The target is PTS sugar transporter subunit IIB from Secundilactobacillus.

Target sequence: MDIRLARIGSRLLPKQVASGWVKVTMPNRILIVSNRVVKDHLYQTLMLQSVPSGIEANVMTVKKMLAVYQDPRFDTFKPLLLTETAKDMAKLVKAALI

Starting nanobody, numbered sequentially along the chain: QVQLVESGGGLVQPGRSLRLSCAASGYTFKGEDLAWYRQAPGKQRELVASIDLYDDTDYADSVKGRFTISRDNGKNTVYLQMNSLKPEDTAVYYCNVIHRGYWGQGTQVTVSS

Every structure and outcome here is a computational prediction, with no lab measurement behind it.

## Trial 1: H99S

H99S scores above the starting design and becomes the running best. In CDR3, H99 hydrogen-bonds to target Q44 and the A57 backbone and packs against L48 and strand residues A57, N58 and V59. Serine keeps only the packing on A57, while binder D33 gains packing on target N58. Since fewer contacts at 99 do better, histidine may be too bulky to sit comfortably beside this strand.

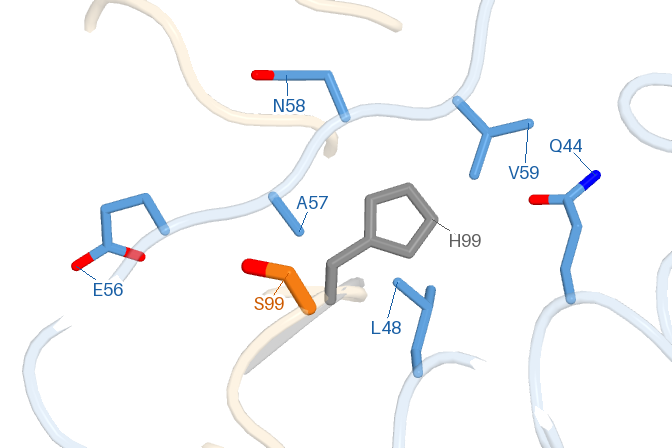
H99S, with the old side chain gray, the new one orange, and target residues including Q44, L48 and A57 blue. Only one of the repeated predictions is pictured each time, with dashes for its possible hydrogen bonds; the description keeps to bonds found in a majority of the models.

## Trial 2: L53E+Y54L

With L53E+Y54L, predicted affinity is far lower. In CDR2, L53 rests on target M60, V68, F74 and F77, and Y54 covers K64, A67, V68, D71 and F74. The variant has no reliable placement. Putting a carboxylate into that hydrophobic patch is a likely cost, though the mutations are not separated here.

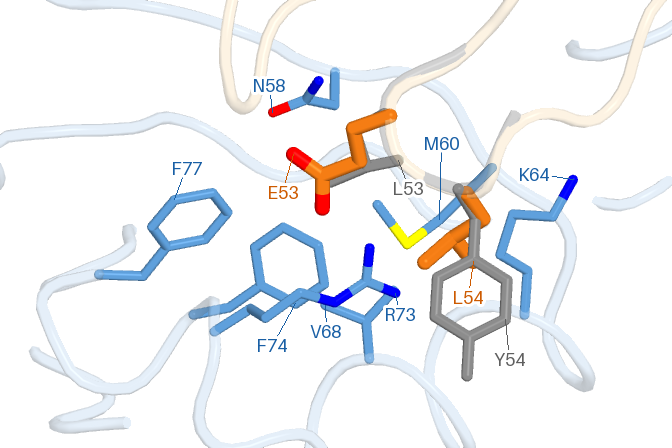
L53E+Y54L laid onto the earlier design's pose, with target M60, V68, F74 and F77.

## Trial 3: Y27N+S99N

Y27N+S99N ranks worse than the running best. In CDR1, N27 keeps a hydrogen bond to target E56 but lacks the tyrosine's packing, while N99 adds contact with target L48. Binder D55 gains a salt bridge to target R73, but binder D33 and L47 stop packing on target N58 and H41, respectively. Either mutation could be responsible.

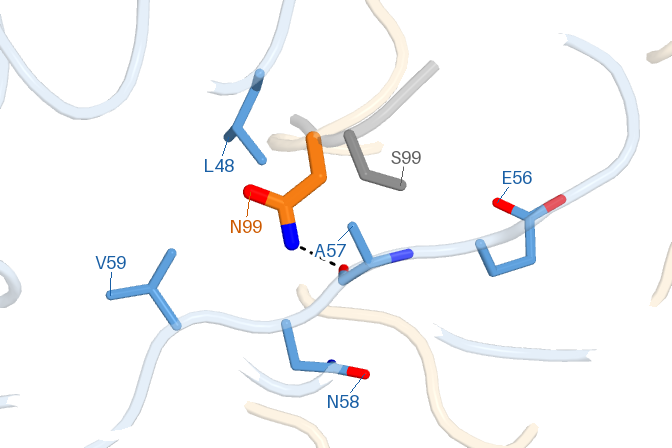
S99N beside target L48, A57 and N58.

## Trial 4: Y27H

Y27H is expected to reduce affinity. Histidine still lies against target E56, but the hydrogen bond is gone. Asparagine kept the bond without the packing, so tyrosine may suit this position because it supplies both.

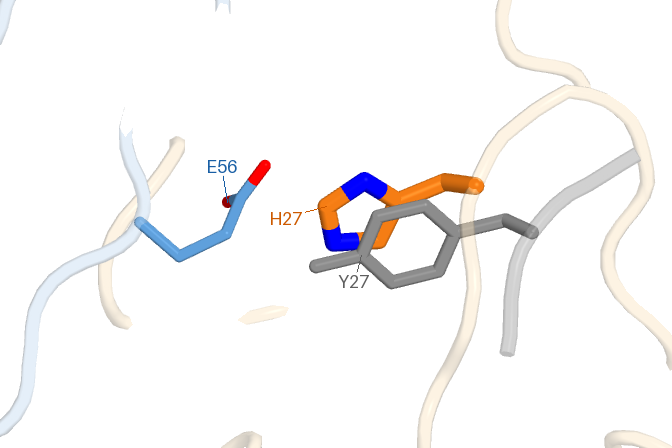
Y27H next to target E56.

## Trial 5: D58Y

D58Y leaves predicted affinity about the same and is not kept. Binder D58 in CDR2 only grazes target H41, whereas tyrosine packs against this helix residue. The added contact brings no evident benefit.

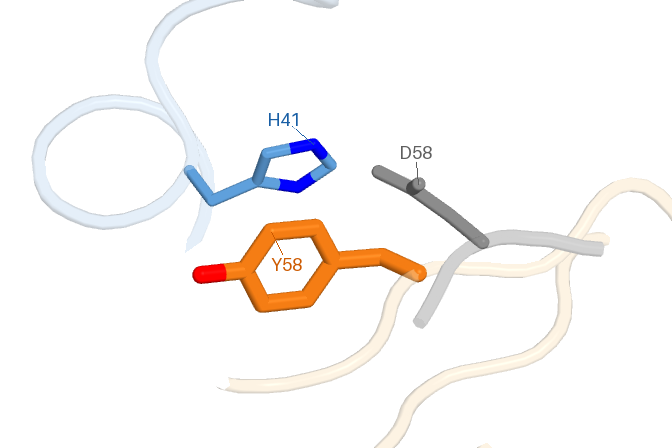
D58Y with target H41.

## Trial 6: I98L

The modelled interface deteriorates with I98L. This CDR3 side chain is peripheral either way: isoleucine brushes target L48, and leucine brushes Q44 and L48. Elsewhere, binder L53 loses target M60 and the binder's G31 backbone loses its bond to target R29, despite gains such as a hydrogen bond from binder Y54 to target D71. The cost may be indirect, through how the loops sit.

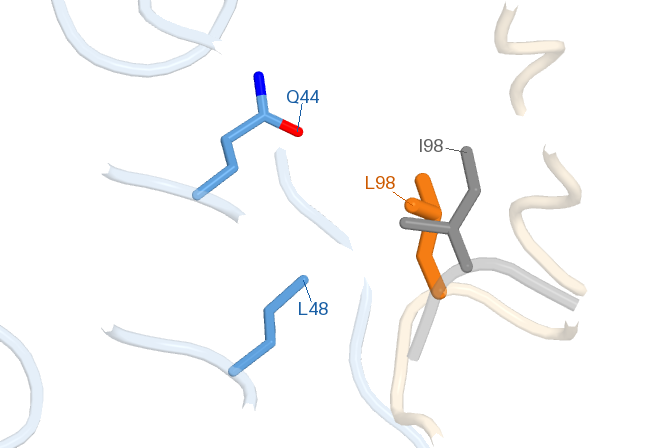
I98L near target Q44 and L48.

## Trial 7: L53V

L53V scores far below the running best, and its binding position is uncertain. Valine is hydrophobic but shorter than leucine, so it may fail to fill the space among target M60, V68, F74 and F77.

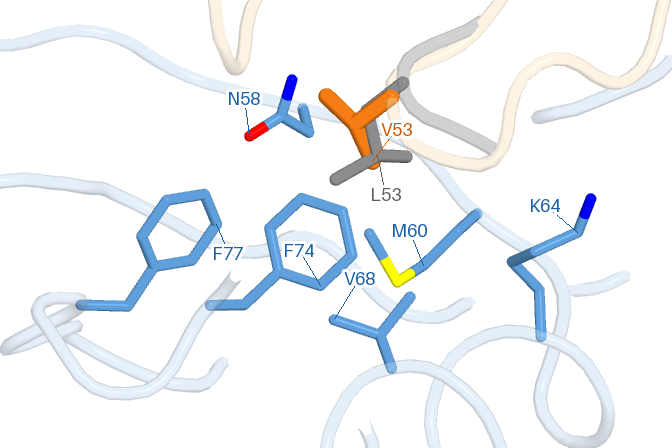
L53V with target M60, V68, F74 and F77.

## Trial 8: L53I

L53I ranks far worse, again without a dependable pose. Isoleucine matches leucine in size but branches closer to the backbone. Together with valine, this suggests that the patch around target V68 and F74 needs leucine's shape as well as its hydrophobicity.

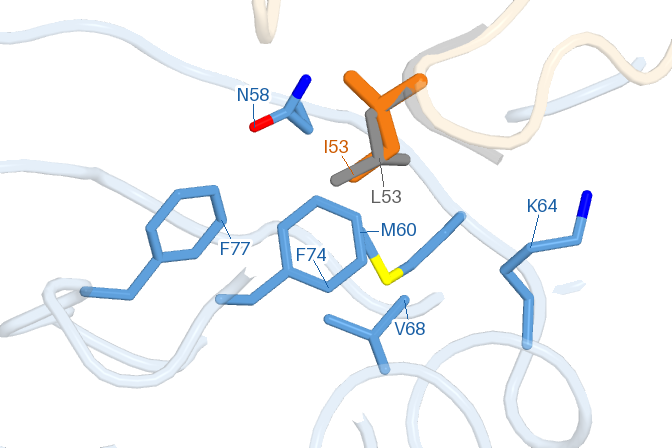
L53I with target M60, V68, F74 and F77.

## Trial 9: Y54W

Y54W is expected to reduce affinity sharply. Tyrosine lies along target helix residues K64, A67 and V68 and reaches loop residues D71 and F74. The larger indole may not fit there, but the variant cannot be placed well enough to confirm that.

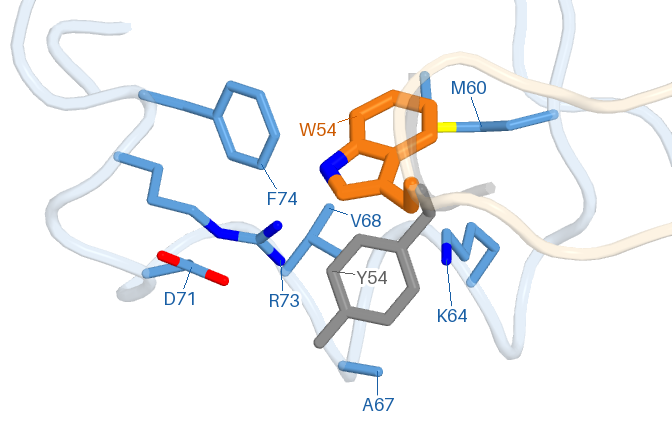
Y54W with target K64, A67, V68, D71 and F74.

## Trial 10: Y54M+R100K

Predicted affinity is higher with Y54M+R100K, and both join H99S in the running best. M54 keeps the tyrosine's packing partners except target A67, plausibly because a flexible nonpolar chain adapts to this surface. In CDR3, K100 trades arginine's salt bridge with target E56 for packing on E56 and a hydrogen bond to the I55 backbone.

Binder D55 also pairs with target R73, and binder S99 bonds to the target's A57 backbone, while binder D33 and L47 lose packing. Neither mutation can be credited alone.

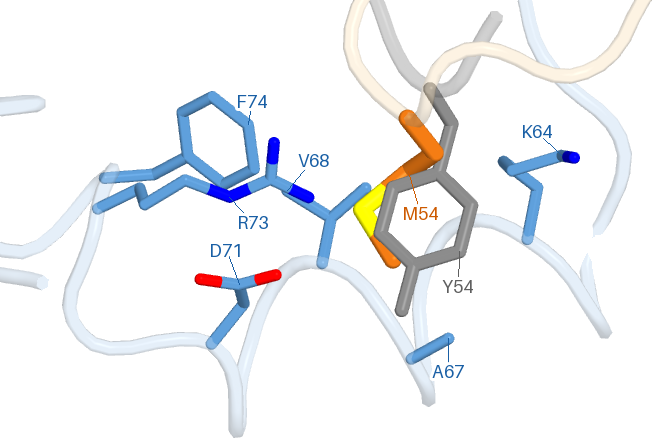
Y54M against target K64, V68, D71 and F74.

## Trial 11: D33R+L53Q

D33R+L53Q scores far below the new running best. Before the change, D33 in CDR1 hydrogen-bonds to target N58 and L53 fills the hydrophobic patch; afterward, no trustworthy pose emerges. A polar glutamine probably suits that patch poorly, and the long, oppositely charged arginine at 33 may add to the damage.

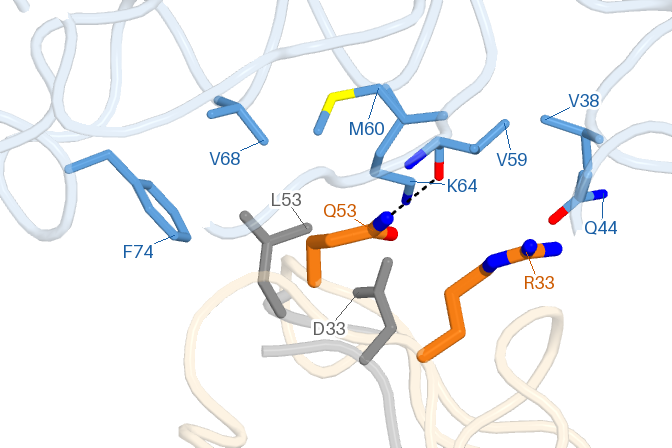
D33R+L53Q with target Q44, V59, M60, V68 and F74.

## Trial 12: D33G+S99Q

The modelled interface deteriorates greatly with D33G+S99Q. Glycine gives up the hydrogen bond to target N58. Q99 bonds to target Q44 instead of the A57 backbone and extends its packing to L48 and N58, somewhat like the original histidine. Some contacts form elsewhere, but binder Y27 loses packing on target E56, and binder G31 and E32 lose their links to target R29. CDR1 appears unsettled, perhaps by the flexible glycine.

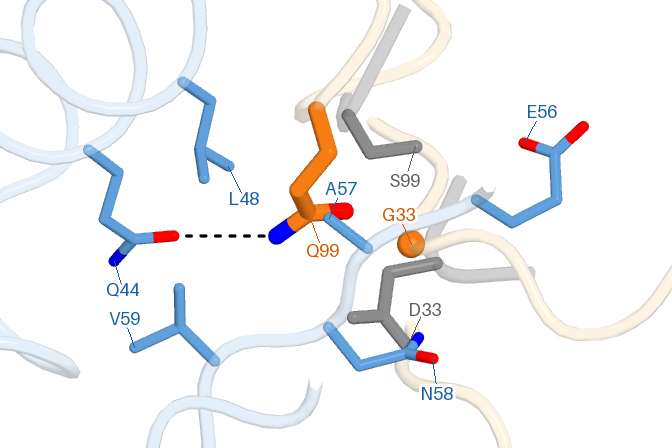
D33G+S99Q with target Q44, L48, A57 and N58.

## Trial 13: D33T+K100S

D33T+K100S ranks far worse. T33 hardly reaches target N58, and S100 loses the bond to the target's I55 backbone and only skims E56. The salt bridge from binder D55 to target R73 also goes. Both new side chains can form hydrogen bonds, but they seem to lack the reach or geometry needed here.

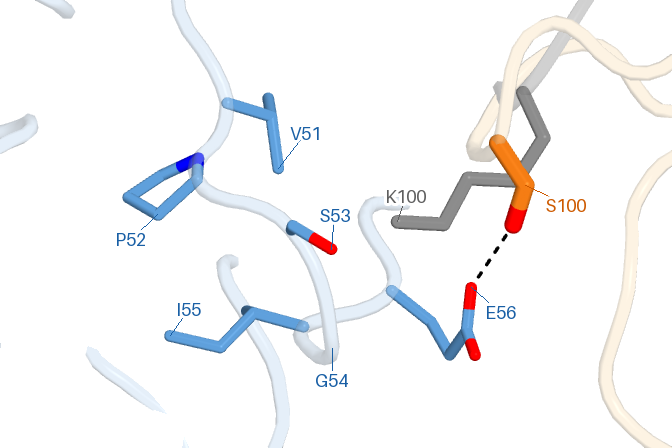
K100S near target I55 and E56.

## Trial 14: S99N

S99N on its own lowers predicted affinity. Asparagine retains serine's packing and hydrogen bond with target A57 and adds packing on L48 and N58, so the contacts do not explain the drop. As with histidine, the result points to a preference for something small at binder position 99.

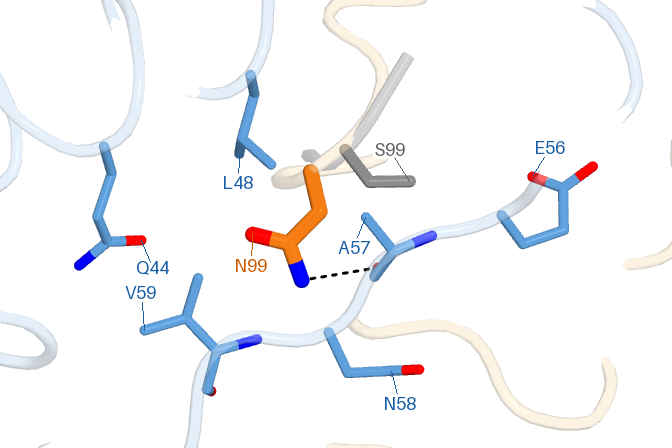
S99N with target L48, A57 and N58.

## Trial 15: G31F

The modelled interface improves with G31F, which is carried into the running best. Glycine in CDR1 offers only backbone hydrogen bonds, to target R29 and N58. Phenylalanine keeps the N58 bond and lays its ring against target R73, F74 and F77. Binder L47 also regains target H41.

Covering more of the aromatic patch used by binder L53 probably outweighs the losses: the bond to target R29, binder D55's salt bridge and binder K100's packing on target E56.

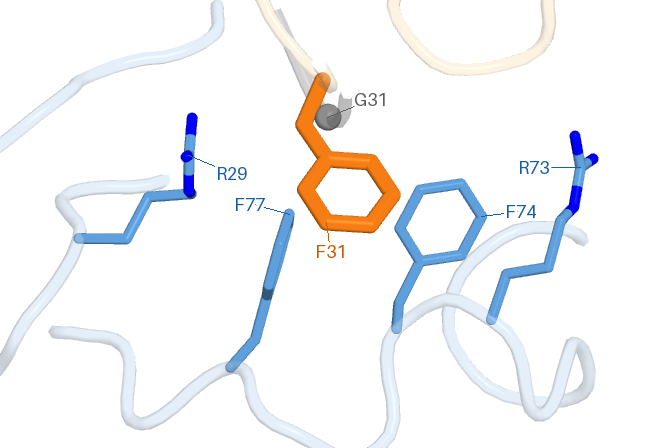
G31F with target R29, R73, F74 and F77.

## Trial 16: D56K

D56K is expected to reduce affinity. Binder D56 in CDR2 forms a salt bridge with target K64, whereas lysine brings a like charge and finds no stable partner. Neighboring CDR2 residues gain contacts, but binder Y27 lets go of target E56 and binder F31 of target R73. The lost charge pairing is the simplest explanation.

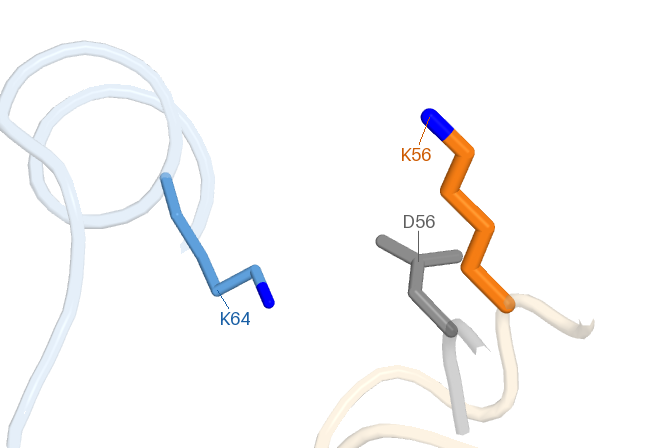
D56K beside target K64.

## Trial 17: K30F+S99W

K30F+S99W scores below the running best. K30 in CDR1 has no lasting contact, and F30 merely brushes target R29. W99 spreads beyond target A57 to I32, Q44, M47 and V59, while binder Y27 loses packing on target E56. Bulk at 99 may again be unhelpful, although K30F could contribute.

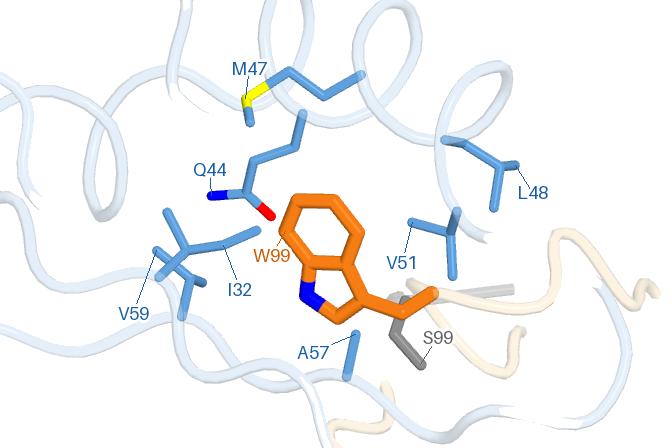
S99W among target I32, Q44, M47, A57 and V59.

## Trial 18: E32N+S99R

Predicted affinity is lower with E32N+S99R. Asparagine removes binder E32's like-charge encounter with target E56, but also its packing there and its salt bridge to target R29. R99 packs on target L48 and bonds to the A57 backbone, while binder K100 loses target I55 and binder F31 loses target R73. The salt bridge may be worth more than the relieved repulsion, but the large arginine confounds that reading.

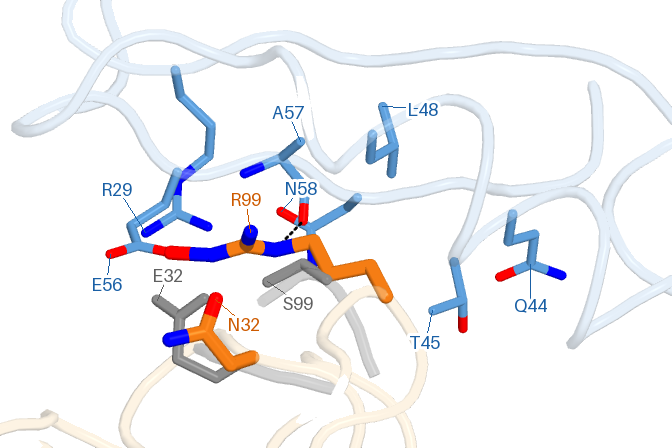
E32N+S99R with target R29, L48, E56 and A57.

## What the predictions favor

The best design overall is G31F+Y54M+H99S+R100K. It ranks far better than the start, with moderate confidence in its predicted interface.

Final sequence: QVQLVESGGGLVQPGRSLRLSCAASGYTFKFEDLAWYRQAPGKQRELVASIDLMDDTDYADSVKGRFTISRDNGKNTVYLQMNSLKPEDTAVYYCNVISKGYWGQGTQVTVSS

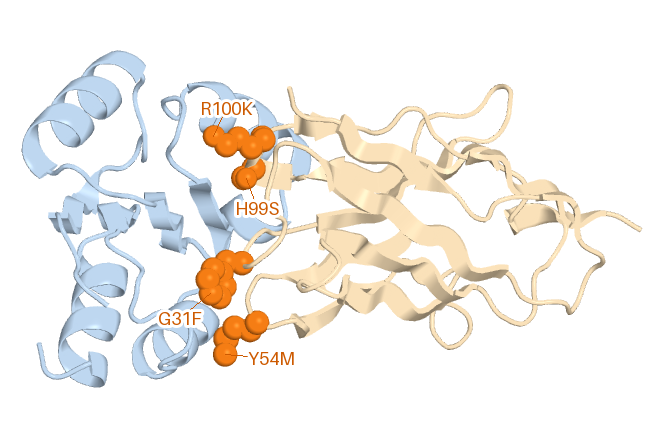
The final complex, with the target pale blue, the binder pale orange and side chains that differ from the start as orange spheres.

The predictions favor well-fitted nonpolar side chains over target M60, V68, F74 and F77. On the binder, that means leucine at 53, where even close relatives do much worse, and phenylalanine at 31. Methionine fits at 54, though its benefit is seen only together with lysine at 100.

Around that patch, they favor specific polar partners. Binder Y27 bonds to and packs on target E56, binder D33 bonds to target N58, and binder K100 reaches the target's I55 backbone. Acidic residues meet the target's positive charges: binder E32 pairs with target R29, and binder D52 and D56 with target K64. At binder position 99, small serine is preferred even though larger residues touch more of the target.

The binder changes to avoid, by these predictions, are beta-branched or polar residues at 53, tryptophan at 54, lysine at 56, histidine at 27, leucine at 98 and added bulk at 99. Replacing E32 or D33 also looks risky, although both are changed only alongside other mutations.